A tryptophan in a surface loop, surrounded by prolines, tyrosines and lysines, marks the site on cobalamin-binding protein that this nanobody is designed against. All structures and changes in binding described here are predictions, not measurements.

Target sequence: MHIILTDQTGRRVSIPKKVERIVSLVPSLTELVVDLGLRTKIVGITKFCVHPEDLRQSTVIIGGTKNVRIDKIKSLAPDIIIANKEENTLQIVSQLEKIAPVWVTDIANERDNLITIADFGKIFNRQKEAADLVSRISLEQEKLSRIKTRFSSKKVLYLIWKNPYMAAGSGTYIAAMLRLNGFENYCANEMRYPEIDLDDINKNSSPDLIFLSSEPYPFKENDRRELEMLFPSTNVVLVDGEMFSWYGSRALKAISYFHNQAVELGSIQ

Starting nanobody: QVQLVESGGALVQPGGSLRLSCAASGFDIEDYDVRWYRQAPGKEREWVAGMIIFLGVTSYEDSVKGRFTISRDDARNTVYLQMNSLKPEDTAVYYCNVVDGDDYWGQGTQVTVSS

Numbering is sequential along each chain, not by an antibody scheme. Each mutant is made from the parent sequence, meaning the best design so far, and compared with it.

For the mutant changing Ile52 to Val in the binder's CDR2, predicted binding weakens sharply. Ile52 rests against the target's Trp161, whereas the mutant has no reliable placement. Losing one methylene may leave this hydrophobic contact underfilled.

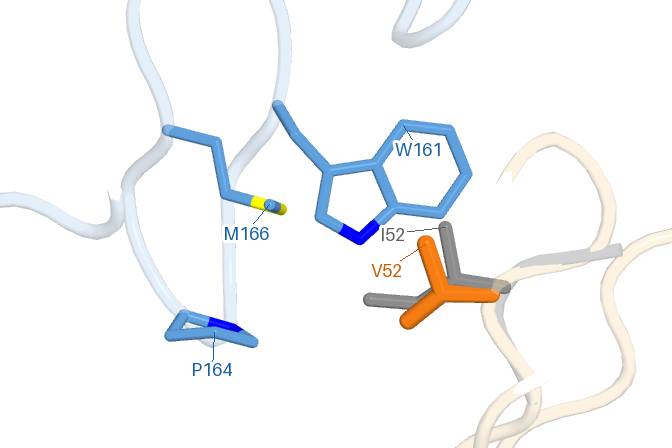
Ile52 to Val beside Trp161, Pro164 and Met166, with the old side chain gray, the new one orange and target residues blue. Only one of the repeated predictions is pictured each time, with dashes for its possible hydrogen bonds; the text goes by what most predictions agree on, which may be fewer bonds.

Phe54 to Ala, in the same loop, likely makes a far poorer binder. The ring lies against the target's Ile160, Trp161 and Pro216, and without it no dependable complex emerges. A methyl group presumably cannot span this nonpolar patch.

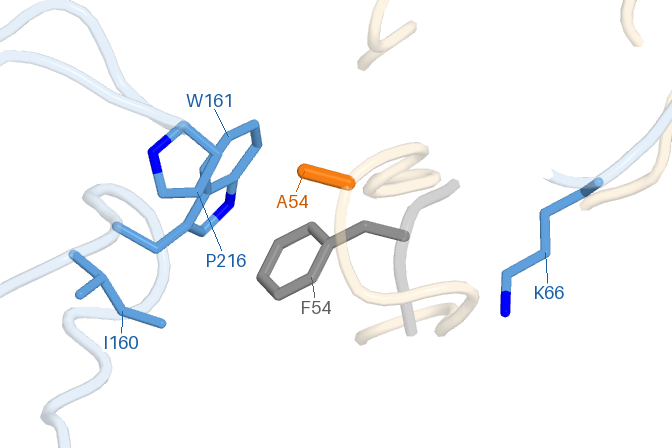
Phe54 to Ala near the target's Ile160, Trp161 and Pro216.

In this model, Ser59 to Ile in CDR2 leaves the binder much worse at binding. Serine contacts the target's Pro164, but the mutant's position is uncertain. Isoleucine may be too bulky or too nonpolar here.

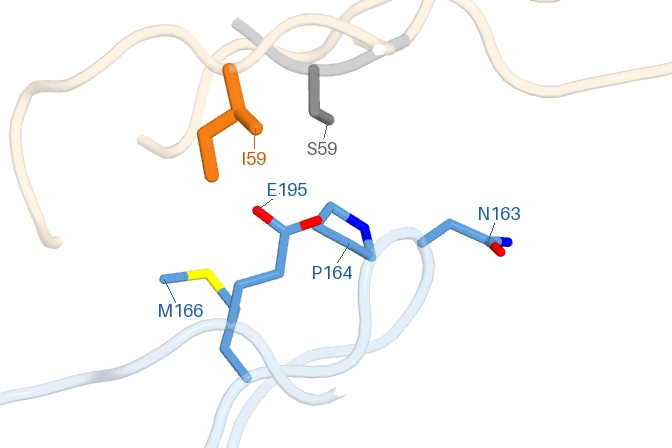
Ser59 to Ile near the target's Asn163 and Pro164.

With Arg35 to Tyr in CDR1, computed binding falls steeply. Arginine lies along the target's Tyr217, and the mutant finds no convincing fit. A rigid ring may be unable to reproduce arginine's reach and hydrogen bonding.

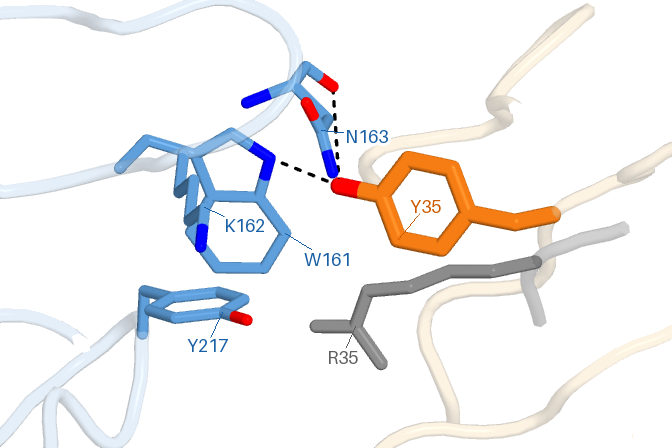
Arg35 to Tyr near the target's Trp161, Lys162 and Tyr217.

Leu55 to Arg in CDR2 is expected to give a much poorer binder. Leucine nestles against the target's Met166 and Tyr193, while the mutant cannot be placed with confidence. These largely nonpolar neighbours probably accommodate a charge badly.

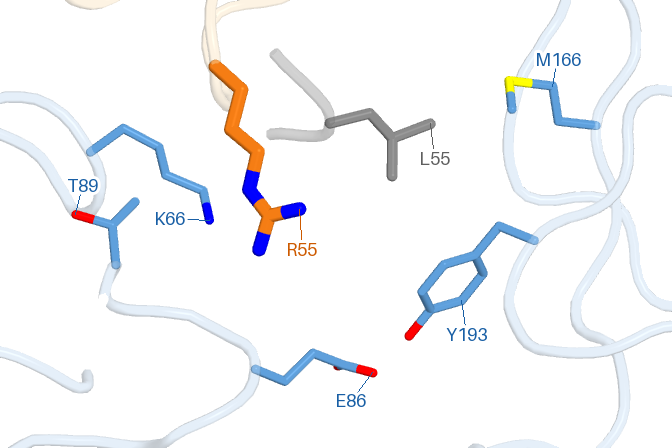
Leu55 to Arg, overlaid on the parent's pose, near the target's Met166 and Tyr193.

Ile53 to Gly, also in CDR2, appears to leave the modelled binder far worse off. Ile53 only grazes the target's Lys66, so contacts do not explain why the mutant lacks a reliable pose. Glycine may loosen the loop carrying the binder's Ile52 and Phe54.

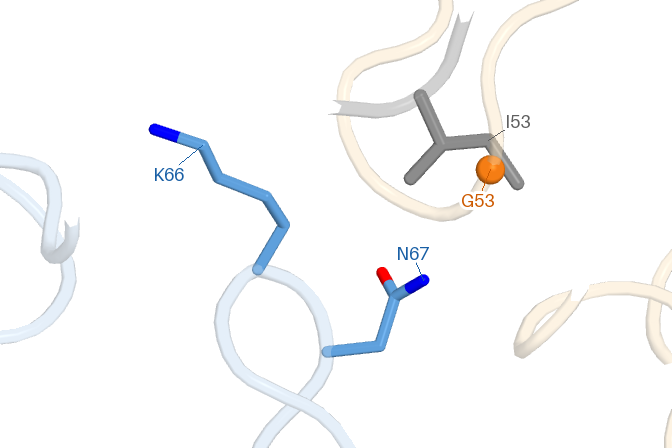
Ile53 to Gly, overlaid on the parent's pose, near the target's Lys66 and Asn67.

For Glu30 to Lys in CDR1, predicted binding drops greatly. Glutamate touches the target's Asn67, and the mutant's docking is unresolved. With the target's Arg69 nearby, charge repulsion is a plausible cause.

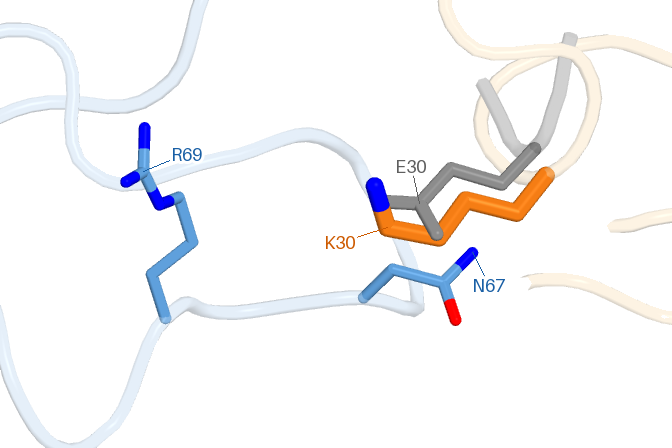
Glu30 to Lys beside the target's Asn67 and Arg69.

Val57 to Ser in CDR2 likely yields a better binder. Neither side chain touches the target consistently, and the binder's Ser59 loses its contact with the target's Pro164, so contacts do not account for the gain. The mutant becomes the parent sequence.

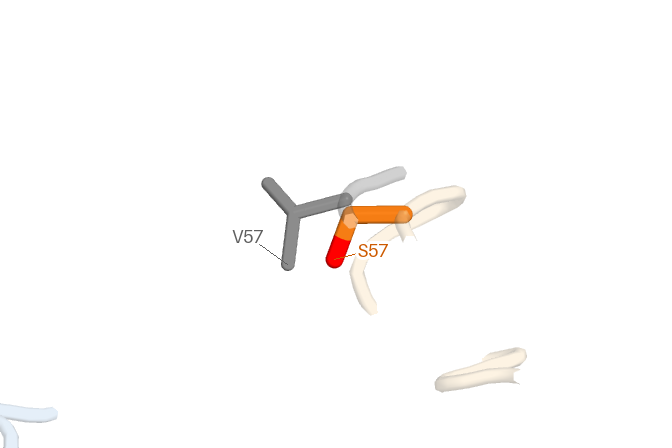
Val57 to Ser, with no target residue close enough to draw.

In the model, Tyr32 to Leu in CDR1 makes binding worse. Both residues merely brush the target's Lys47, and the binder's Asp31 gains contact with the target's Gly64, including a hydrogen bond to its backbone. That bond does not offset the loss, perhaps because the ring helps shape the loop.

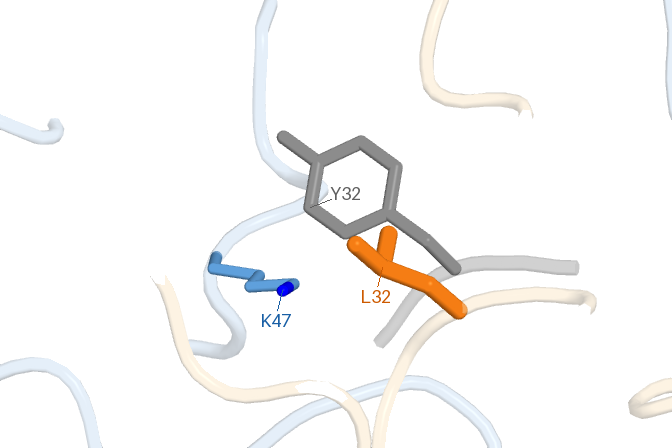
Tyr32 to Leu beside the target's Lys47.

With Ile53 to Trp, computed binding declines. Isoleucine skims the target's Thr65 and Lys66, whereas tryptophan presses against Thr65, Trp161 and Pro216, and the binder's Ser59 returns to the target's Pro164. The added contact does not pay, possibly because the indole crowds a patch that the binder's Phe54 already occupies.

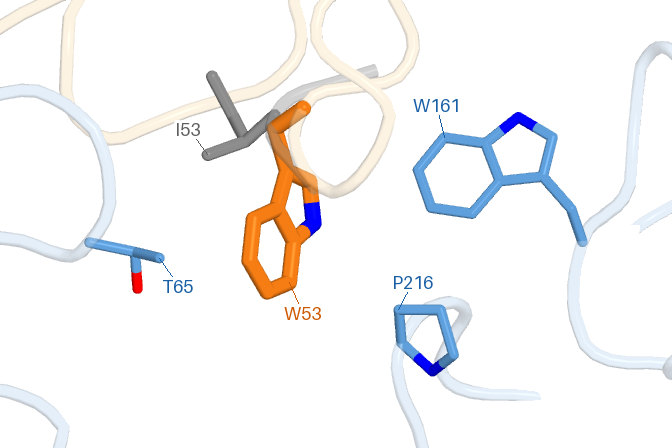
Ile53 to Trp near the target's Thr65, Trp161 and Pro216.

Asp31 to Tyr, Arg35 to Lys and Leu55 to Lys together likely make a far poorer binder. In the parent, Asp31 of CDR1 forms a salt bridge with the target's Lys47 and touches Phe48, while Arg35 and Leu55 meet the target's Tyr217 and Met166, respectively. The mutant has no trustworthy pose. No single mutation can be blamed, though a positive charge at position 55 recalls the arginine mutant.

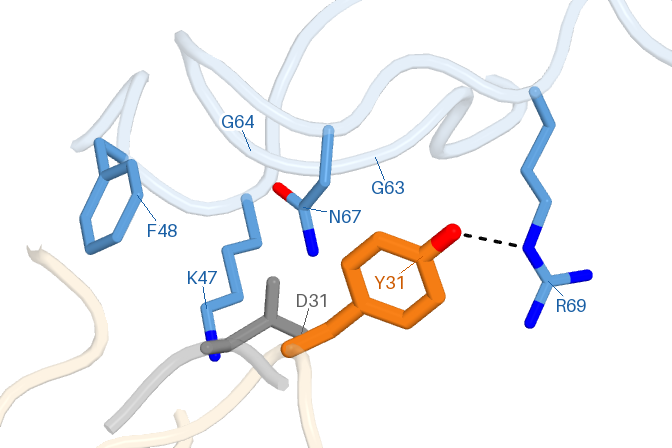
Asp31 to Tyr near the target's Lys47, Phe48 and Gly64.

Tyr32 to Ala and Asp33 to Ala in CDR1, with Asp102 to Leu in CDR3, appear to leave modelled binding much worse. Position 33 still meets the target's Trp161, but positions 32 and 102 lose their faint contacts with its Lys47 and Lys220. The binder's Arg35 and Tyr37 gain hydrogen bonds to the target's Lys162 backbone and Asn163, while its Ser59 loses one to the Asn163 backbone. Removing the Tyr32 ring may contribute, but its effect is not isolated.

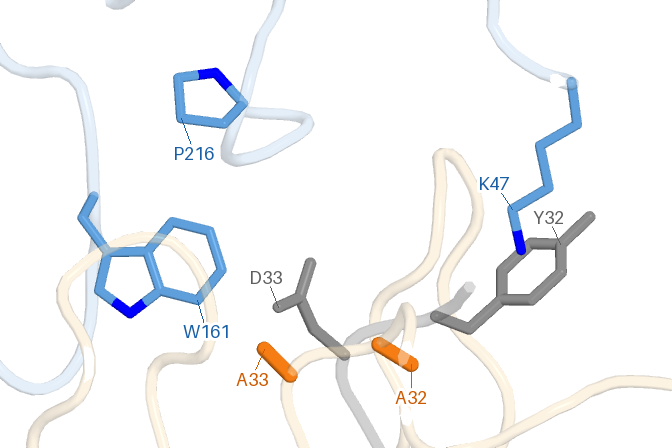
Tyr32 to Ala and Asp33 to Ala near the target's Lys47 and Trp161.

For Gly101 to Lys in CDR3, predicted binding strengthens. Glycine's backbone hydrogen-bonds to the target's Lys220, whereas the new lysine has no consistent partner. The binder's Val99 takes over from Arg35 against the target's Tyr217, and its Asp100 and Ser59 gain contacts with the target's Pro218 and Pro164, respectively. The benefit may therefore come from a reseated loop. This mutation is carried forward.

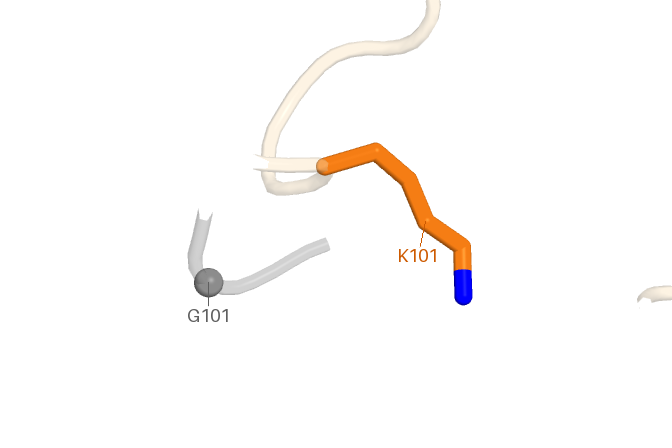
Gly101 to Lys, with the old binder overlaid on the new pose and no target residue close enough to draw.

Ile29 to Val and Asp33 to Ser in CDR1, combined with Asp100 to Thr in CDR3, are expected to give a better binder. Position 29 still makes no lasting contact, Ser33 remains against the target's Trp161, and Thr100 eases off its Pro218. The binder's Asp28 gains a salt bridge to the target's Lys47, and its Asp31 and Tyr32 reach the target's Phe48, though its Phe54 leaves the target's Tyr193. Removing charges beside nonpolar rings may help, but credit cannot be divided. All three mutations enter the parent sequence.

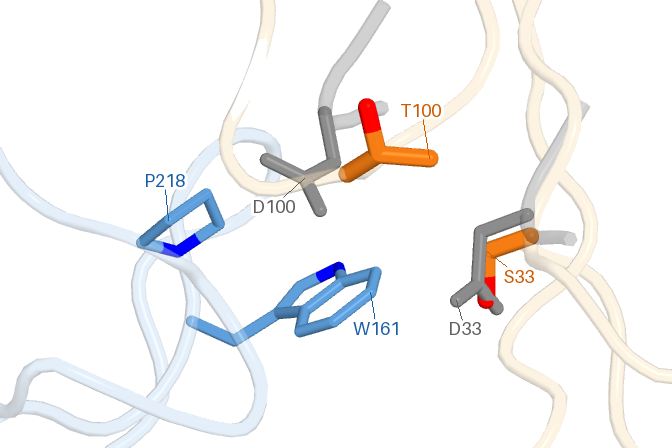
Asp33 to Ser and Asp100 to Thr near the target's Trp161 and Pro218.

In this model, Tyr32 to Arg leaves the binder far worse at binding. The tyrosine's contact with the target's Phe48 disappears, as does the salt bridge from the binder's Asp28 to the target's Lys47. New hydrogen bonds, from the binder's Glu30 backbone to Lys47 and from its Asp31 to the target's Gly64 backbone, do not compensate. As with leucine and alanine, the missing aromatic ring may be the cause.

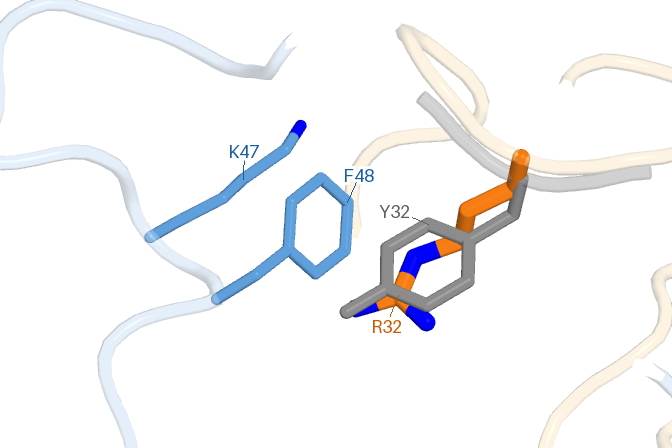
Tyr32 to Arg beside the target's Lys47 and Phe48.

For Ser59 to Thr, predicted binding holds about level. Threonine keeps the contact with the target's Pro164, and the binder's Asp31 gains one with the target's Gly64. Unlike isoleucine, tested in an earlier parent, threonine stays small and polar, which may explain the tolerance. The parent sequence is unchanged.

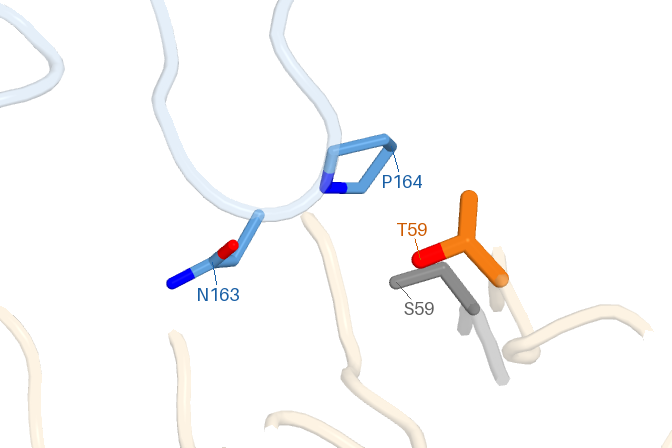
Ser59 to Thr beside the target's Asn163 and Pro164.

Thr100 to Ser is likely on par with the parent sequence. Both residues only skirt the target's Pro218 and Lys220, so the methyl group seems to matter little. Threonine stays.

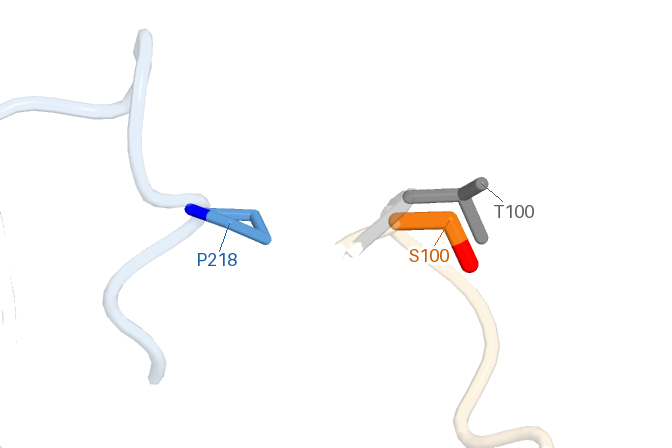
Thr100 to Ser beside the target's Pro218.

The best design carries Ile29 to Val, Asp33 to Ser, Val57 to Ser, Asp100 to Thr and Gly101 to Lys. It is predicted to bind far better than the start, with a confidently modelled interface.

Final nanobody: QVQLVESGGALVQPGGSLRLSCAASGFDVEDYSVRWYRQAPGKEREWVAGMIIFLGSTSYEDSVKGRFTISRDDARNTVYLQMNSLKPEDTAVYYCNVVTKDDYWGQGTQVTVSS

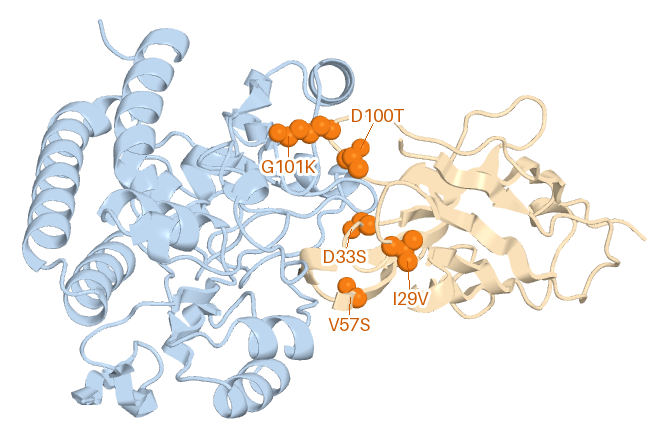
The final complex, with the target pale blue, the binder pale orange and side chains that differ from the start as orange spheres.

The predictions favor a close hydrophobic fit around the target's Trp161: the binder's Ile52 and Val99 against the indole, Phe54 spanning Ile160, Trp161 and Pro216, and Leu55 against Met166. They also favor an acidic CDR1, with Asp28 and Asp31 pairing with the target's Lys47, Glu30 pairing with its Arg69, and aromatic Tyr32 against its Phe48. The binder's Arg35 and framework residues Tyr37 and Trp47 hold the target's loop from Lys162 to Pro164, while the backbone of its Lys101 reaches the target's Lys220 in the final model.

Small polar side chains suit binder positions 57, 59 and 100, and serine is accommodated at 33. The predictions argue against shrinking Ile52 or Phe54, placing positive charge at 30 or 55, replacing Tyr32 or Arg35, putting isoleucine at 59, or exchanging Ile53 for something much smaller or larger.